Recognition of an Aeromonas DUF6932 protein by a nanobody

The target is a DUF6932 family protein from Aeromonas, and the sequence used may represent one domain of it. The binder is a nanobody (VHH) of 126 residues.

Target sequence: MTNVAHTPLHPLGFKDLQLVEIYDFFVAPFAGSNRRQPLATNLTLYIQQLAAILTPNNVRFEVWIDGSFCTDKMEPNDVDVLVSCSGADLNGLPVAAQQNLSVLVNNNFTKTNFNIDAYFCPSDDVNNRSYWRGWFLFDRNENPKGVARINL

Starting nanobody sequence: EVQLQASGGGLVQAGGSLRLSCAASGRILNIFDIAWFRQAPGKEREFVTAIPWQRGDTSYTDSVKGRFTISRDNAKNTVYLEMNSLKPEDTAVYYCATALSVPDDRIGEPDAYDYWGQGTQVTVSS

The site combines a helical stretch of the target from Gly87 to Asn107, a strand from Asp117 to Pro122, and a further helix bearing Asn128 and Tyr131. The nanobody's CDR1 loop lies along the first stretch, CDR2 spans its end and the strand, and CDR3 reaches the strand and the further helix. Numbering runs sequentially along each chain and follows no antibody scheme.

All structures and outcomes here come from computation, and none is an experimental measurement. Each candidate is built from, and compared with, the best design so far, called the reference. Changes are always made in the nanobody.

1. Changing glutamine 54 to valine, in CDR2, makes the modelled interaction much weaker. Gln54 hydrogen bonds to the target backbone at Val105, Ala118 and Phe120 and rests against the side chains of Val105, Tyr119 and Phe120, while its own backbone pairs with that of target Asn107. The candidate cannot be placed reliably on the target. Valine is short and has no amide, so it probably leaves those backbone groups without a partner. The starting design remains the reference.

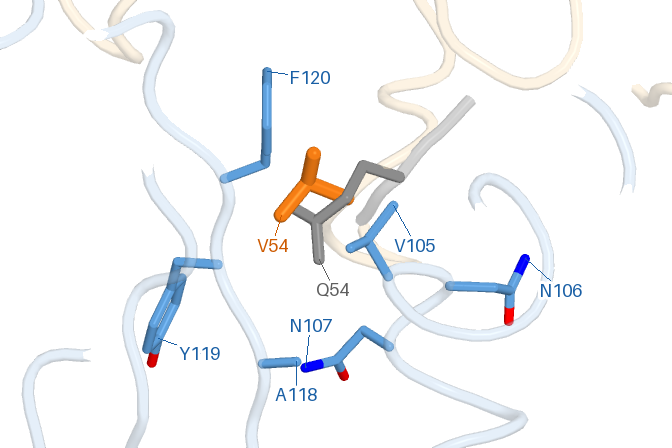
Glutamine 54 to valine near target Val105, Asn107, Ala118, Tyr119 and Phe120, with the old side chain in gray, the new one in orange and target residues in blue. In every panel, a dashed line is a polar contact in that particular model; the discussion ignores those that don't recur across predictions.

2. Arginine 27 to leucine in CDR1, together with tyrosine 115 to histidine in CDR3, gives a large predicted loss. Arg27 lies against target Asn91 and hydrogen bonds to it, whereas Tyr115 only grazes that residue. No dependable binding geometry emerges for the candidate. Leucine's inability to hydrogen bond through its side chain is a plausible cause, but the histidine may also contribute. Neither change is kept.

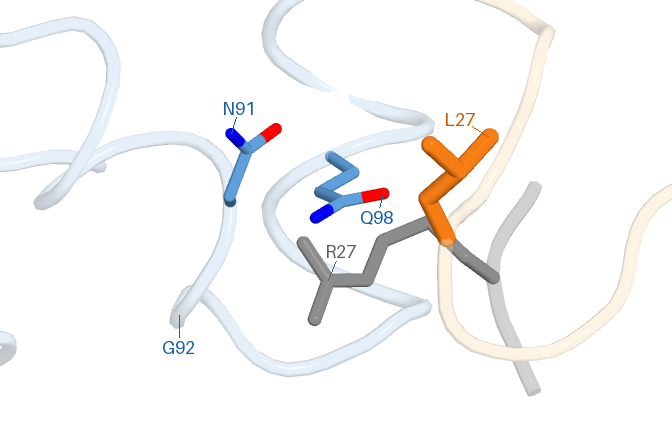
Arginine 27 to leucine near target Asn91, Gly92 and Gln98, with the candidate laid onto the reference pose.

3. The change of arginine 55 to threonine, in CDR2, is predicted to be strongly deleterious. Arg55 forms a salt bridge with target Asp117, hydrogen bonds to the backbone of Ala118, and lies against Asn107 and Tyr119. With threonine the position of the nanobody becomes uncertain. A short, neutral side chain cannot pair with the carboxylate as arginine does, and both charge and reach are likely to matter. Arginine stays.

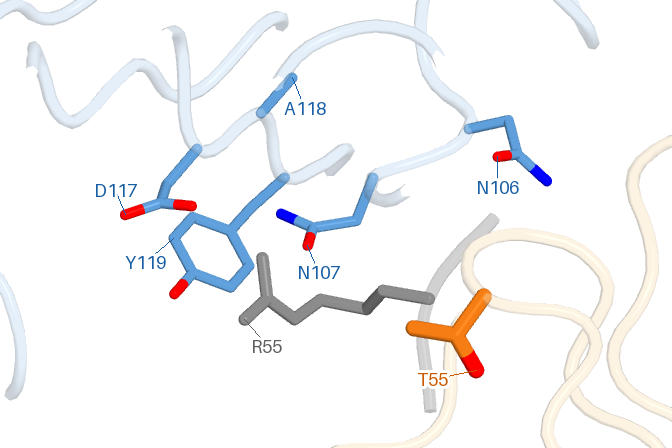
Arginine 55 to threonine near target Asn107, Asp117, Ala118 and Tyr119.

4. With arginine 27 to asparagine and tyrosine 115 to phenylalanine, the modelled interaction gets much weaker. The reference contacts with target Asn91 are again at stake, and no trustworthy arrangement of the complex is found. Asparagine can hydrogen bond but may be too short to stand in for arginine. Phenylalanine removes only a hydroxyl from a marginal contact, which casts more suspicion on position 27 without isolating it. The reference is unchanged.

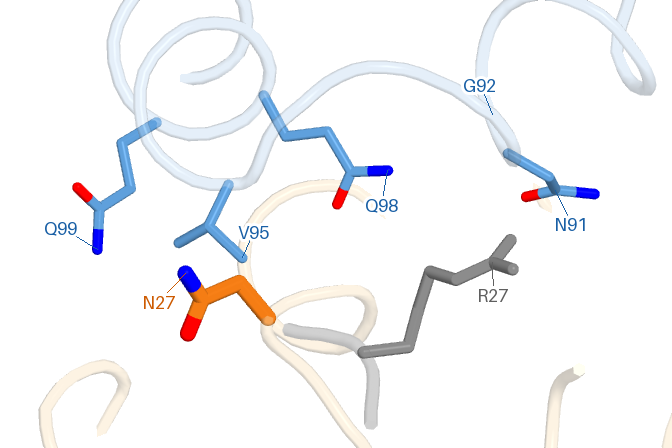
Arginine 27 to asparagine near target Asn91, Val95 and Gln98, with the candidate superposed on the reference pose.

5. Arginine 27 to phenylalanine, combined with serine 101 to arginine in CDR3, brings a large predicted loss. Ser101 touches target Phe120 and hydrogen bonds to its backbone, while its own backbone bonds to target Asn128. The candidate has no well-defined placement. Phenylalanine cannot reproduce the hydrogen bond from Arg27 to target Asn91, and a long, charged side chain may fit poorly at 101. Either could be responsible, and both are discarded.

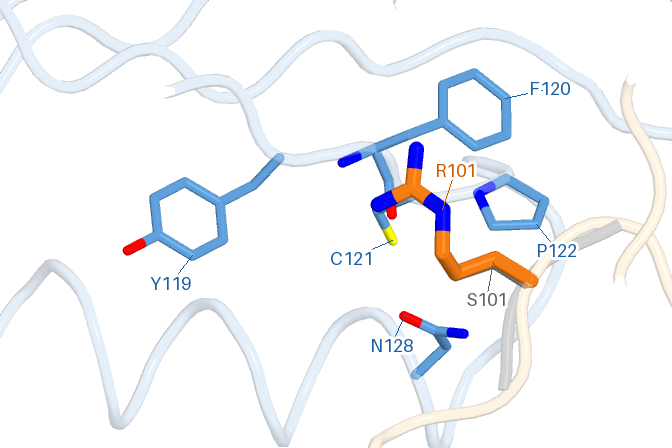
Serine 101 to arginine near target Phe120, Pro122 and Asn128, with the candidate overlaid on the reference pose.

6. Changing serine 101 to glutamine and proline 103 to isoleucine, both in CDR3, makes the modelled interaction stronger. Gln101 preserves the hydrogen bonds of serine and extends its packing from target Phe120 to Pro122 and Asn128. Ile103 retains proline's contact with target Tyr131 and also meets Asn128. The pair appears to cover more surface without giving up any polar interaction, although the credit cannot be divided between them. This candidate becomes the reference.

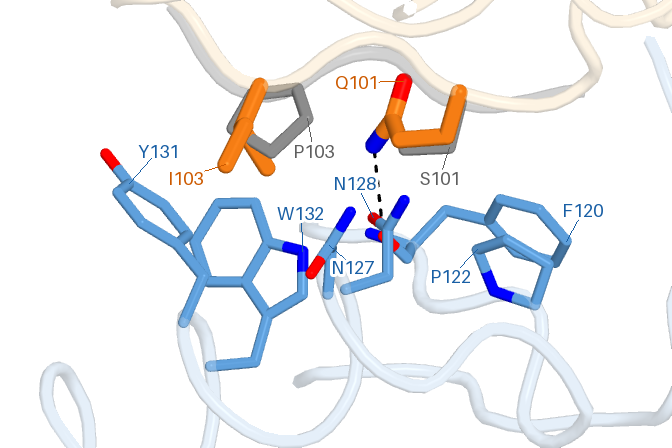
Serine 101 to glutamine and proline 103 to isoleucine near target Phe120, Pro122, Asn128 and Tyr131.

7. Asparagine 30 to threonine, in CDR1, is predicted to be neutral. In the reference, Asn30 only brushes target Gln99 and Ser102, and threonine touches these and Gln98 just as lightly. Elsewhere, nanobody Asp114 comes close to the like charge of target Asp125. One small polar side chain seems to serve about as well as another in so loose a contact. The change is not carried forward.

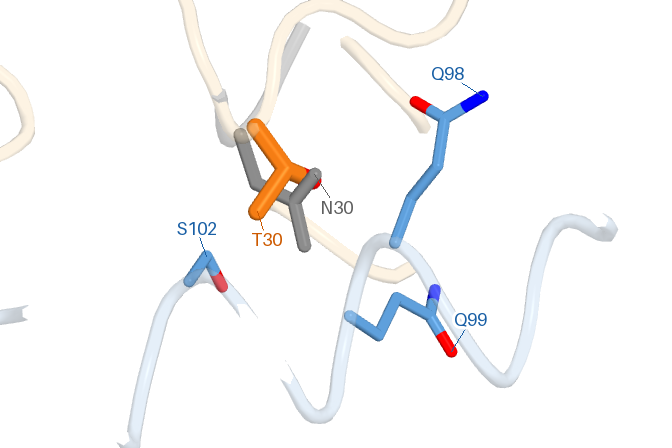
Asparagine 30 to threonine near target Gln98, Gln99 and Ser102.

8. A large predicted loss follows from isoleucine 31 to valine in CDR1 together with isoleucine 103 to valine in CDR3. Ile31 sits against target Leu90 and Ser102, and Ile103 against target Asn128 and Tyr131. The candidate cannot be positioned with any certainty. Each change removes just one carbon, which may loosen the fit in both loops at once, but the share of each is unknown. The reference keeps both isoleucines.

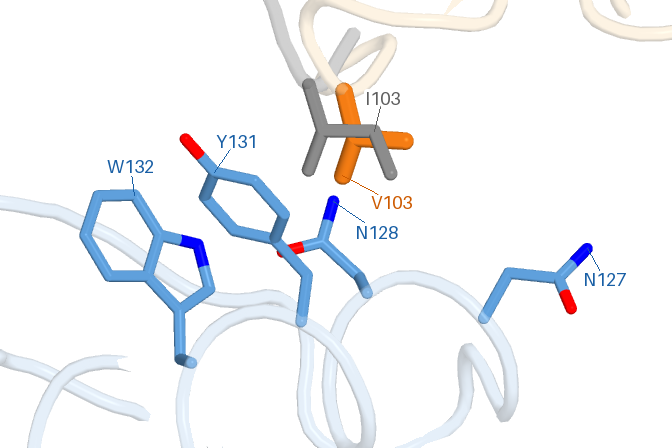
Isoleucine 103 to valine near target Asn128, Tyr131 and Trp132.

9. Changing arginine 106 to serine, in CDR3, leaves the modelled interaction about the same. Arg106 makes only a glancing contact with target Asn127, and serine makes no consistent contact at all. Unlike Arg55, this arginine has no salt bridge to the target, and its charge and length appear to contribute little. The reference stands.

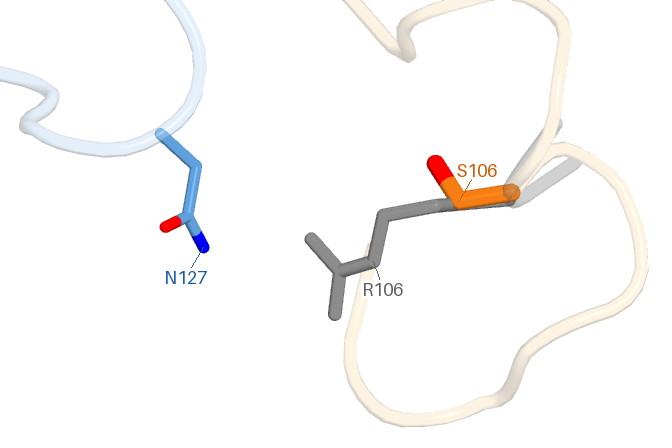
Arginine 106 to serine near target Asn127.

10. Phenylalanine 32 to leucine in CDR1, paired with isoleucine 103 to valine, is predicted to be strongly deleterious. Phe32 scarcely reaches target Asn91, while Ile103 lies against target Asn128 and Tyr131. The candidate's placement is unreliable. Valine 103 is shared with candidate 8, which suggests that the shorter side chain is costly, but it is never tested alone. Phe32 could also matter by supporting the shape of the loops. Neither change is adopted.

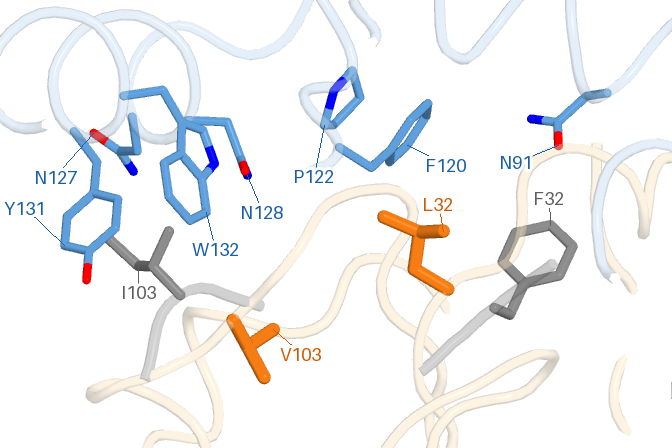
Isoleucine 103 to valine and phenylalanine 32 to leucine near target Asn91, Phe120, Asn128 and Tyr131, with the candidate laid onto the reference pose.

11. Asparagine 30 to serine yields no appreciable predicted gain or loss. Serine replaces light contacts with target Gln99 and Ser102 by a hydrogen bond to Ser102, while nanobody Gln101 loses its packing against target Phe120. The two effects may cancel, or a hydrogen bond here may be worth little because water can satisfy the same groups. Asparagine is retained.

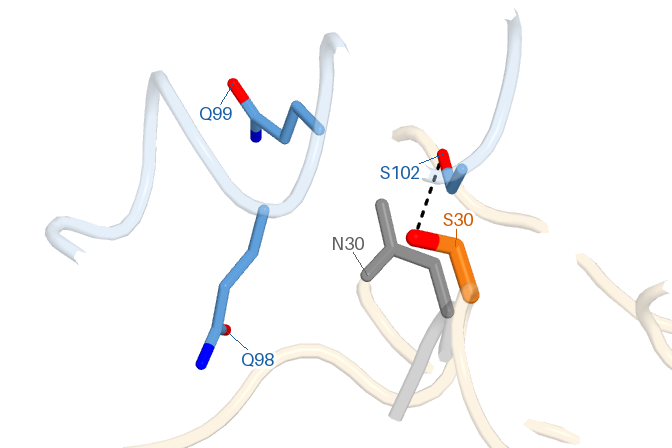
Asparagine 30 to serine near target Gln98, Gln99 and Ser102.

12. The combination of isoleucine 28 to leucine and isoleucine 31 to phenylalanine, both in CDR1, is predicted to be beneficial. Leu28 stays against target Val95 and Gln98 but gives up Gln99. Phe31 keeps the contacts with target Leu90 and Ser102 and adds Gln98 and Leu101. Nanobody Arg27 shifts its hydrogen bond from the backbone of target Asn91 to the side chain, and Gln101 no longer rests on target Phe120. The aromatic ring filling space between the target's leucines is an attractive explanation, though its effect is not separated from that of Leu28. Both changes enter the reference.

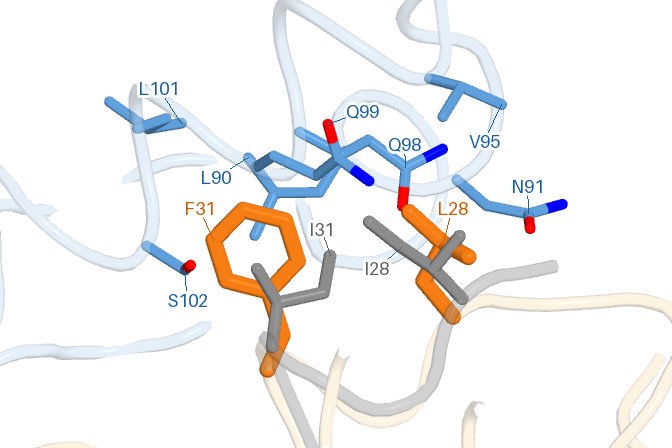
Isoleucine 31 to phenylalanine and isoleucine 28 to leucine near target Leu90, Val95, Gln98, Leu101 and Ser102.

13. With asparagine 30 to glutamate, the modelled interaction gets much weaker. The local contacts do not explain this: in the current reference Asn30 touches and hydrogen bonds to target Ser102, and glutamate does likewise. Nanobody Leu28 even regains target Gln99. The losses appear in CDR2, where Trp53 gives up its backbone hydrogen bond to target Asn106, and Gln54 loses its backbone pairing with Asn107 and its contact with Phe120. The negative charge may shift how the nanobody sits, to the cost of that loop. Glutamate is not kept.

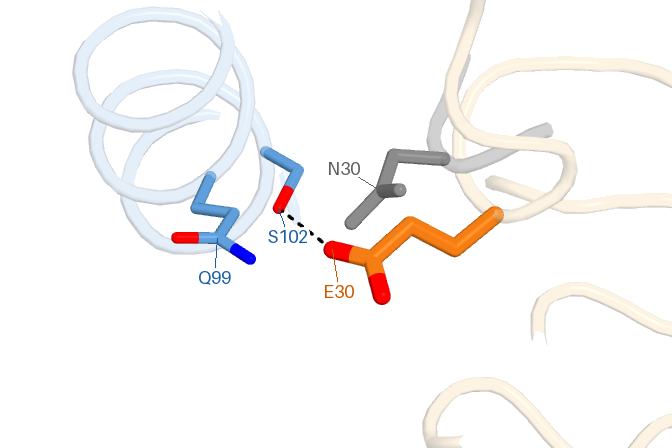
Asparagine 30 to glutamate near target Gln99 and Ser102.

14. The change of asparagine 30 to tryptophan is predicted to be neutral. The indole spreads across target Gln98, Gln99 and Ser102, but the hydrogen bond to Ser102 disappears. Extra contact with this polar surface evidently earns little. Since a side chain this large is tolerated, the loss with glutamate is more likely a matter of charge than of size. The reference does not change.

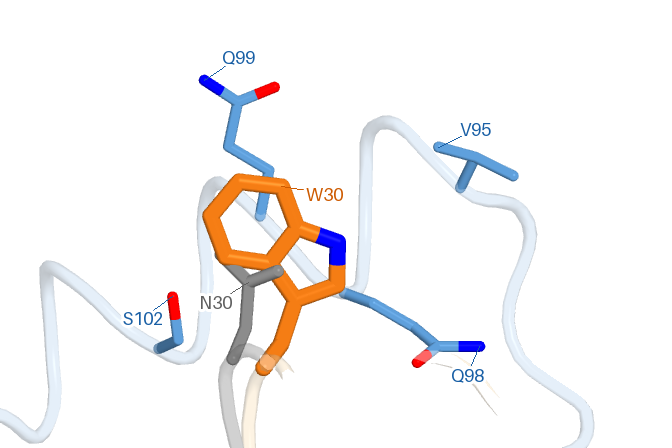
Asparagine 30 to tryptophan near target Gln98, Gln99 and Ser102.

15. Leucine 100 to methionine, in CDR3, gives a predicted gain. In the reference, Leu100 only skims target Gly87 and Pro122. Methionine settles against both and also reaches Phe120, probably because its longer, unbranched chain can follow this nonpolar surface more closely. The gain comes even though nanobody Asp114 moves near the negative charge of target Asp125. The change is carried forward.

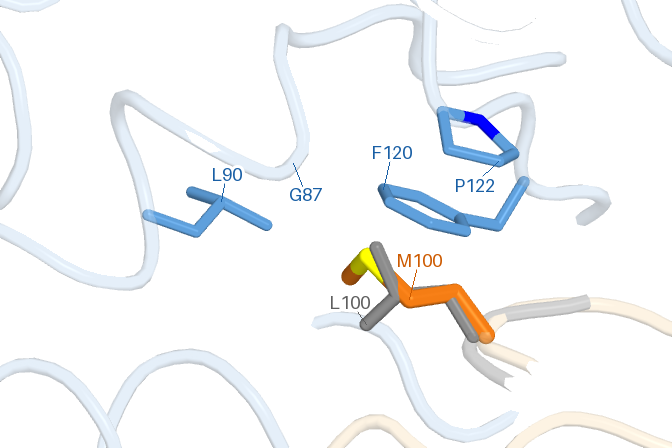
Leucine 100 to methionine near target Gly87, Leu90, Phe120 and Pro122.

Candidate 15 is the best design overall. It differs from the start by Leu28, Phe31, Met100, Gln101 and Ile103. Its modelled interaction is much stronger and its interface is predicted with confidence, although real binding remains untested.

Final nanobody sequence: EVQLQASGGGLVQAGGSLRLSCAASGRLLNFFDIAWFRQAPGKEREFVTAIPWQRGDTSYTDSVKGRFTISRDNAKNTVYLEMNSLKPEDTAVYYCATAMQVIDDRIGEPDAYDYWGQGTQVTVSS

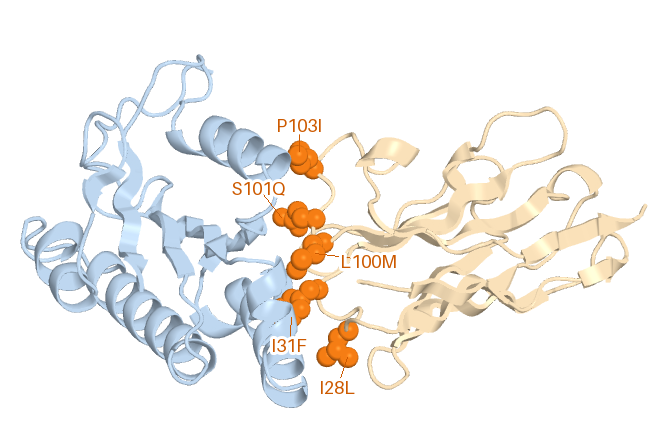
The final complex, with the target in pale blue, the nanobody in pale orange and the side chains that differ from the start as orange spheres.

For this target, the predictions favor a polar anchor in CDR2 with close packing from the other loops. Position 54 needs a side chain like glutamine that can hydrogen bond to the target backbone at Val105 and Ala118, and position 55 a long, positive one to pair with target Asp117. Trp53, never varied, lies beside them against target Ser102, Val105 and Phe120. Arg27 is best left in reach of target Asn91, although every replacement for it came with a second change.

Around that anchor, the predictions favor flexible, nonpolar methionine at 100, against target Gly87, Phe120 and Pro122. They also favor two pairs: Leu28 with aromatic Phe31 along the target surface from Leu90 to Ser102, and hydrogen-bonding Gln101 with hydrophobic Ile103 over the region from Phe120 to Tyr131. Position 30 accepts neutral side chains of very different sizes, and position 106 tolerates serine. The changes to avoid are short side chains in place of Gln54 or Arg55, glutamate at 30 and, less certainly, valine at 103.